Side-chain swaps in a minibinder against tRNA adenosine deaminase

The target is a tRNA adenosine deaminase from Actinomycetes, or possibly one domain of it. The binding site spans helix, loop and a little strand, with nonpolar patches set among acidic side chains. Nothing here is measured: all structures and effects on binding are computed.

Target sequence: MVSDGEGVVDFVVVAYREEGRWLVETVPRQLGHDLGKLVDLLRQRPGESGSLAFVSVDEDFFYAVRLIGGELRLLLSDVTAATDWPMARDVVKRLELPLPDDDDPVQPAGDLTIFADLGVDPMALAAICDDLDSYPDEMLMQIAARAGFGPQLDDVLP

Starting binder sequence: MYRVTIYRYEDPEGKEGYIFNVRNPKGISVSLYTTKPDLNIVKVEVETVTMTEEEAKELRKLIRELRQ

The binder has 68 residues, so every residue numbered 71 or higher is the target's. Initially, binder Y7, Y9 and I19 gather around target M123. The binder's third strand lies against L95, L97 and the G110 to T113 loop, while R23, K26, K36 and R64 pair with target carboxylates. Each design is made from the current lead, the best binder so far.

Design 1 makes the third-strand swaps S29E and S31N, and modeling suggests a large loss of affinity. In the lead, S29 rests on D111, while S31 hydrogen-bonds to the backbone of G110 and L112. The variant has no reliable pose. Glutamate may repel D111, or asparagine may crowd the loop.

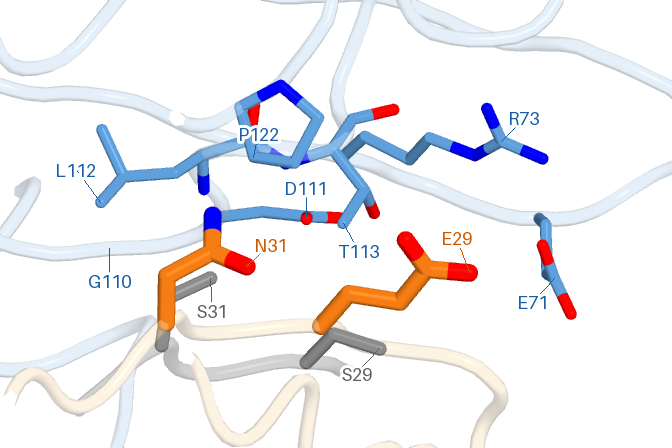
S29E and S31N laid onto the earlier pose near target G110 to T113, with old side chains gray, new ones orange and target residues blue. These views use one predicted model apiece and draw its polar contacts as dashes; the discussion ignores those that don't recur across predictions.

Design 2 applies N21K and K36R, which are predicted to be detrimental to binding. On the second strand, K21 keeps the hydrogen bond to T113 and adds a salt bridge to D111, but sits near the like charge of R73. Loop residue R36 still pairs with D130 but no longer packs against it. Y7 also loses P122 and M123, and V44 loses M123. Repulsion and lost packing may outweigh the new bridge.

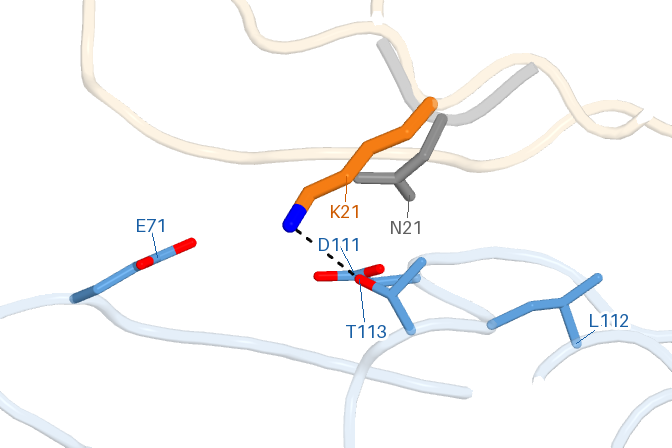
N21K beside target E71, D111, L112 and T113.

Design 3, with Y7E, R23Q, K26E and S31A, should bind far less tightly than the current lead. It cannot be placed with confidence, but the old contacts suggest reasons. A charge replaces the ring lying on T113, P122 and M123, position 23 gives up the charge that paired with E71, and position 26 turns acidic beside E96. S31A also removes a hydroxyl near L112.

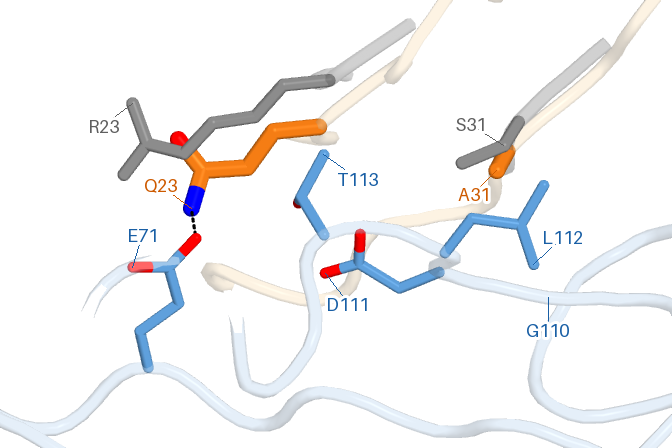
S31A and R23Q with target E71 and G110 to T113.

Design 4 introduces N21Y and R64Y, and the modeled affinity falls sharply. N21 hydrogen-bonds to T113 in the lead, and R64, on the helix, pairs with D104. No dependable pose emerges, so crowding at T113 and loss of the helix charge both remain possible causes.

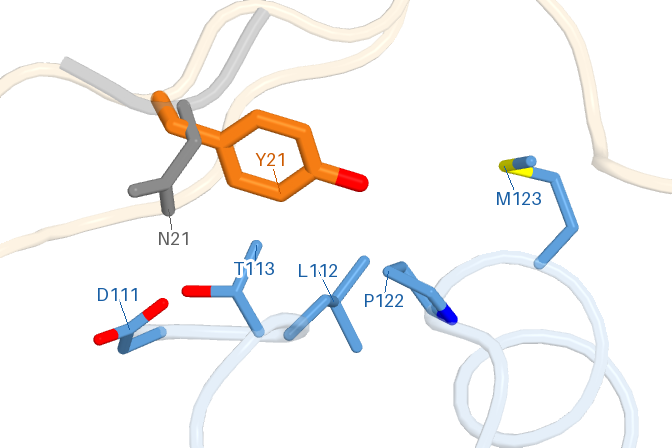
N21Y near target D111, L112, T113, P122 and M123.

Design 5 combines N21F and V30L, predicted to be strongly detrimental to binding. Phenylalanine puts a nonpolar ring where an amide met T113, and leucine enlarges a third-strand side chain already seated on L95 and L97. Either may be too bulky, though the variant's placement is too uncertain to tell.

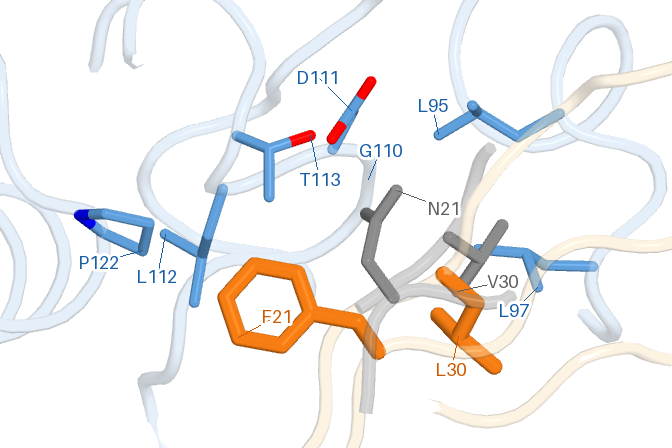
N21F and V30L with target L95, L97 and G110 to T113.

Design 6, the I19Q and L39P variant, should bind much more weakly than the current lead. I19 covers P122 and M123 from the second strand, and L39 reaches A124 and A127 from a loop. The new contacts are unresolved. Glutamine plausibly suits the nonpolar patch poorly, and proline may distort the loop.

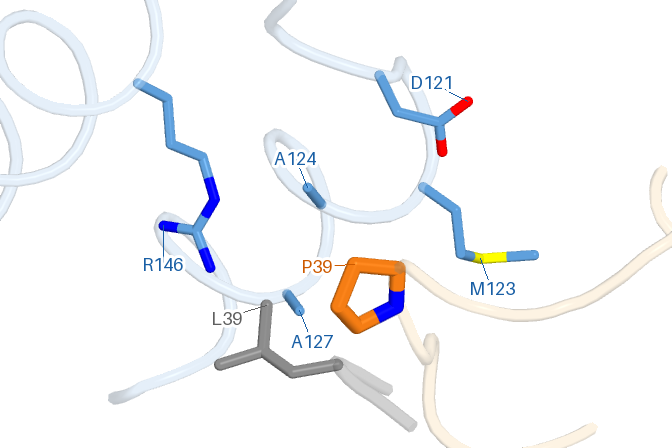
L39P near target M123, A124 and A127.

Design 7 carries Y7V, I28A, P37M and L39Q, and modeling suggests that much affinity is lost. The swaps shrink side chains lying on P122 and M123 (Y7) and on L95 (I28), replace a rigid proline against M123 and A126, and bring polarity to A124 and A127. No clear pose results, and no swap can be singled out.

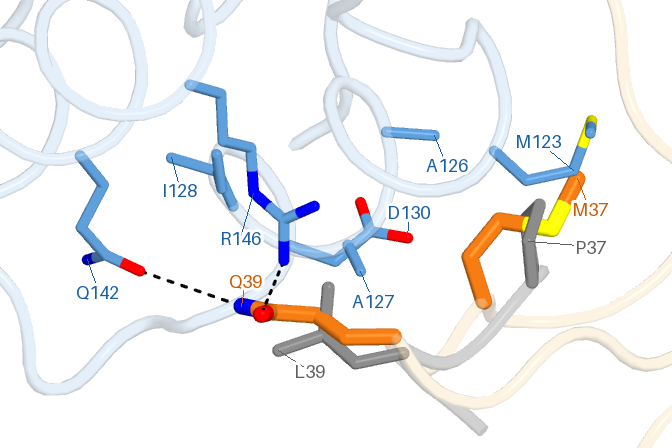
P37M and L39Q near target M123, A126, A127 and D130.

Design 8 applies Y7F, P12A, P37A and R60K, together predicted to be neutral for binding. F7 keeps T113 and P122 but not M123, and A37 loses the proline's packing. K36 lets go of D130, and V44 of M123. Meanwhile Y9 gains hydrogen bonds to D121 and the M123 backbone, which may compensate. A12 and K60 make no lasting target contact. The starting binder remains the lead.

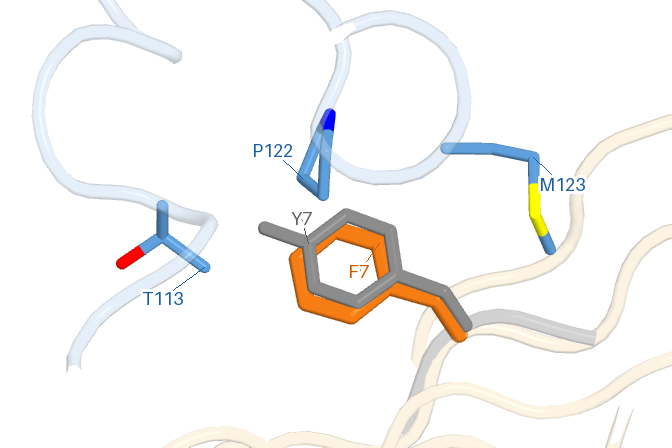
Y7F with target T113, P122 and M123.

Design 9, with R23E, S29K, S31N and D38L, should bind far less tightly than the current lead. R23E reverses the charge facing E71, and both serines along the target loop grow larger, whereas D38 only grazes A127 to begin with. Without a trustworthy pose, repulsion and crowding are only inferences.

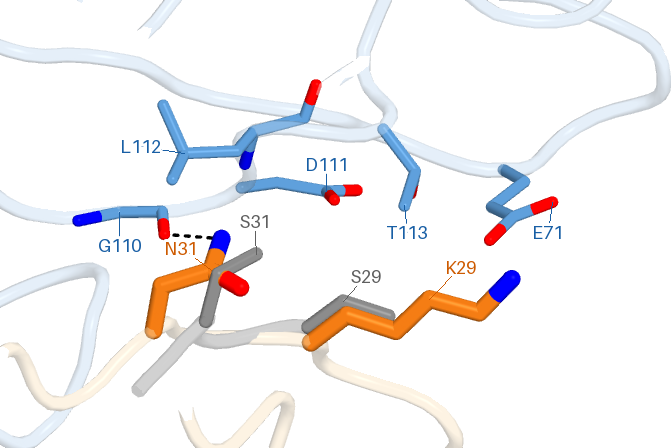
S29K and S31N near target E71 and G110 to T113.

Design 10 makes Y7F, P12A, D38S and L66I, and modeling suggests a gain in affinity. F7 again holds T113 and P122 without M123. Binder Y33 gains a hydrogen bond to D130 as K36 loses its salt bridge there. S38 lightly brushes M123 and A127, while A12 and I66 stay off the target. Removing D38's charge near an acidic surface may help, but that swap is not isolated. All four swaps carry forward as the current lead.

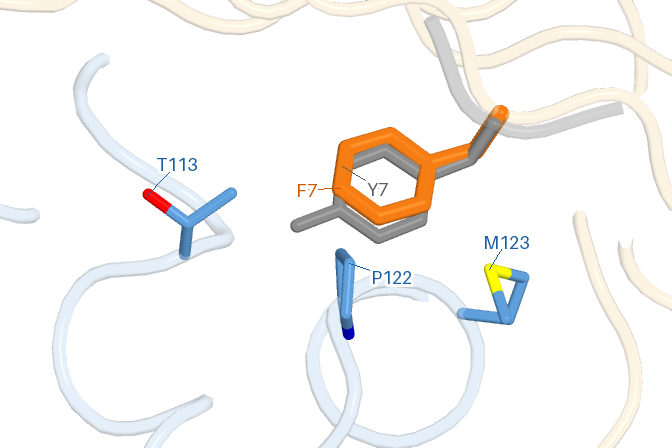
Y7F against target T113, P122 and M123.

Design 11 applies E13S, R23K, P37A and R60K, predicted to be detrimental to binding. K23 preserves the bridge to E71, A37 rests on A126 and A127, and S13 and K60 make no steady contact. Y9 gains hydrogen bonds to D121 and M123, but K36 loses D130, V44 loses M123 and R64 loses a bridge to D101. A looser loop without proline could matter, though design 8 tolerates P37A, so the contacts do not settle the cause.

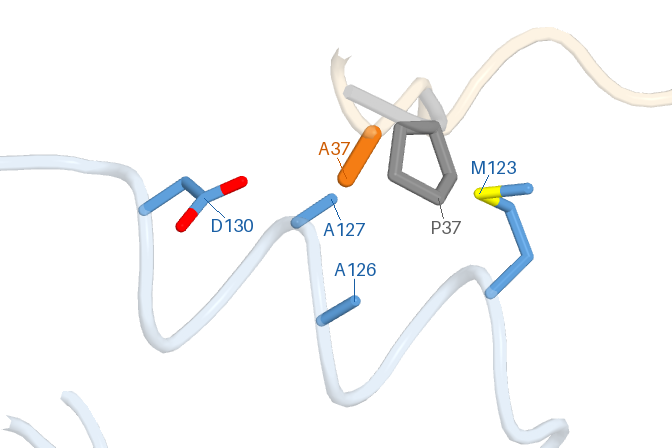
P37A with target M123, A126, A127 and D130.

Design 12, with F7Y and E55Q, should bind about as well as the current lead. Tyrosine regains M123, D130 trades its bond with Y33 for the K36 bridge, and helix position 55 stays out of contact. Either ring seems acceptable at position 7, which argues against Y7F driving the earlier gain. The lead is unchanged.

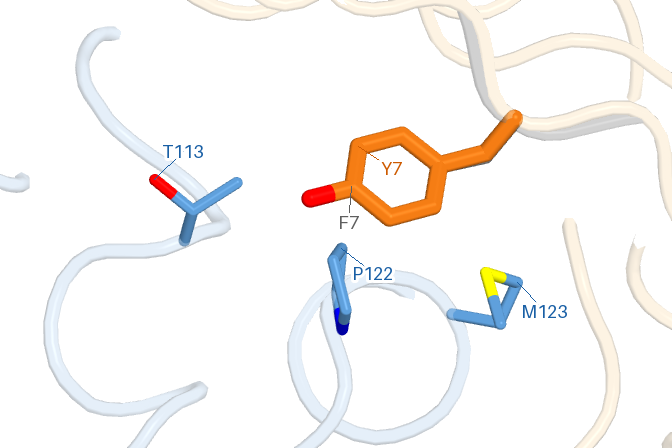
F7Y with target T113, P122 and M123.

Design 13 introduces G27H and R64Y, and modeling suggests that affinity is retained. Like the glycine, H27 only skims E71 and L72. Y64 gives up the arginine's salt bridges to D101 and D104, which therefore look dispensable, perhaps because they are exposed to water. This points to N21Y as the likelier problem in design 4. Neither swap is kept.

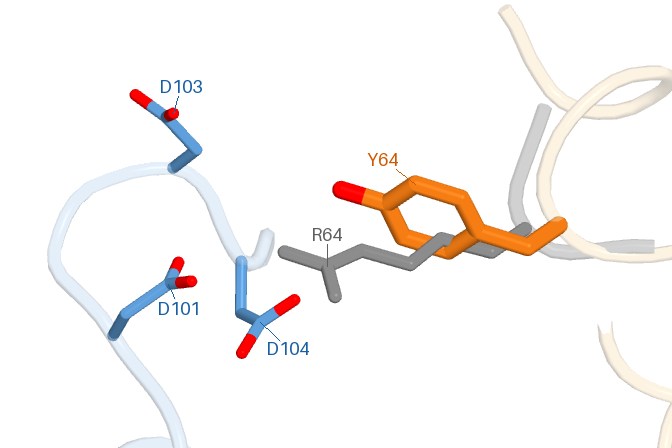
R64Y near target D101, D103 and D104.

Design 14 applies the second-strand swaps G17I and V22I, predicted to be beneficial for binding. I17 reaches M123, which the glycine did not, while position 22 remains off the interface. Y9 gains hydrogen bonds to D121 and the M123 backbone. The hydrogen bonds from N21 to T113 and from Y33 to D130 disappear, as does K36's packing on D130. Fuller burial of M123 is a plausible explanation, and isoleucine also favors a strand more than glycine does. Both swaps enter the current lead.

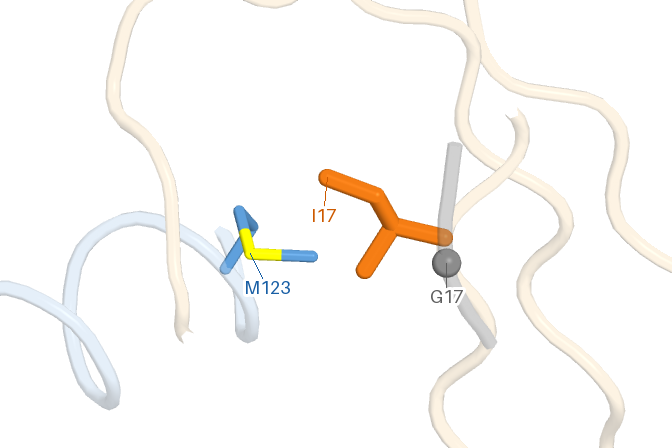
G17I beside target M123.

Design 15, the Y9M and R23K variant, should bind far less tightly than the current lead. On the first strand, M9 still touches M123 but loses the tyrosine's packing on D121 and its hydrogen bonds to D121 and the M123 backbone. I19 loses L112, and the K36 bridge to D130, present again in the lead, breaks. K23 still pairs with E71, so suspicion falls on Y9M.

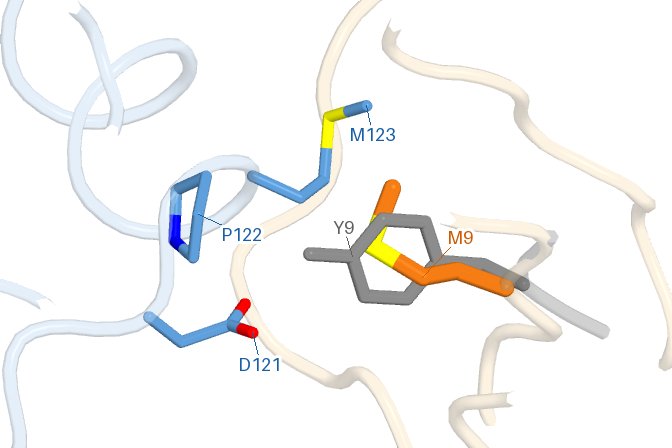
Y9M with target D121, P122 and M123.

Design 16 makes E13S and R23K, and the modeled affinity holds steady. Loop position 13 has no regular target contact, and lysine takes over the bridge to E71. Either positive residue seems to serve, which strengthens the case that losing Y9 undermines design 15. It also shifts suspicion in design 11 toward P37A or R60K. The lead stays as it is.

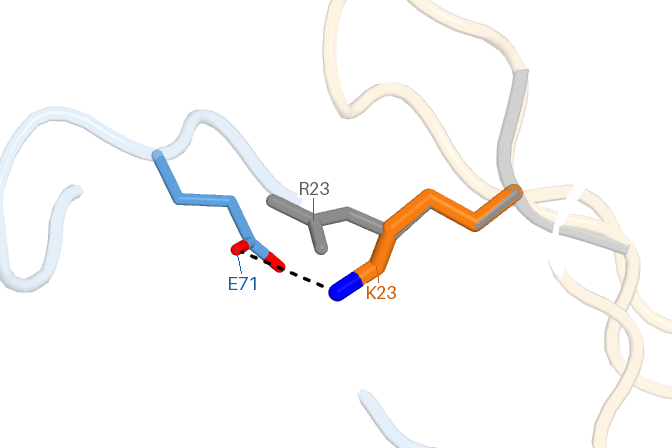
R23K beside target E71.

Design 17 applies S31L and P37I, predicted to be strongly detrimental to binding. In the lead, S31 bonds to the backbone of G110 and L112, and P37 lies on A126, A127 and D130. The variant finds no convincing pose. Leucine may not fit where the backbones meet, and isoleucine may reshape the binder's loop.

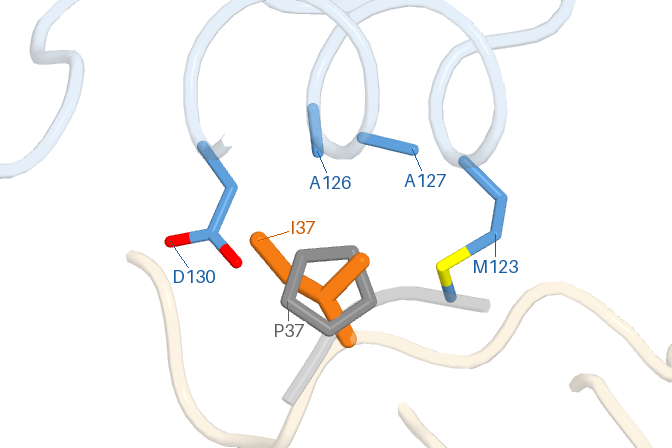
P37I with target M123, A126, A127 and D130.

The best binder overall is design 14, carrying Y7F, P12A, G17I, V22I, D38S and L66I. It is predicted to bind far better than the start, and its interface is modeled with confidence.

Final binder sequence: MYRVTIFRYEDAEGKEIYIFNIRNPKGISVSLYTTKPSLNIVKVEVETVTMTEEEAKELRKLIREIRQ

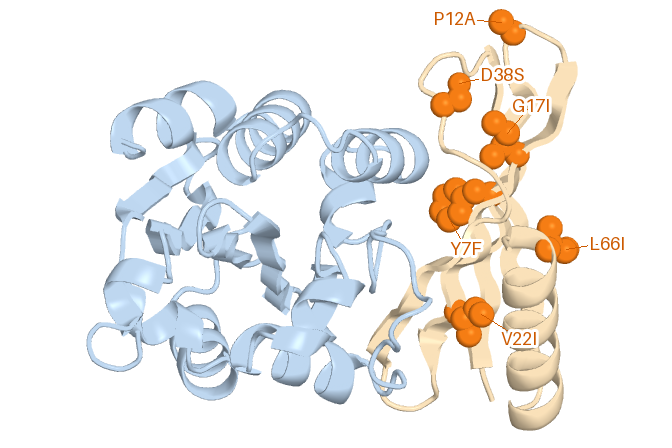
The final complex, with the target pale blue, the binder pale orange and side chains that differ from the start as orange spheres.

The predictions favor a binder that wraps target P122 and M123 in nonpolar side chains: either aromatic ring tried at position 7, isoleucines at 17, 19 and 41, and especially tyrosine at 9, which both packs and hydrogen-bonds at D121 and M123. In the favored design, I28 and V30 cover the leucine patch around L95, and P37 and L39 lie along the helix at A124 to D130. Small polar residues at 21, 29 and 31 follow the G110 to T113 loop. Positive charges at 23, 26 and 36 face E71, E96 and D130, with arginine or lysine serving at 23, while the charge at 64 appears optional.

The predictions disfavor large side chains at 21, replacing the serines at 29 and 31, acids facing the target's acids, and polar residues at 19 or 39. Because the swaps come in groups, each of these preferences is an inference, with tyrosine at 9 the best supported.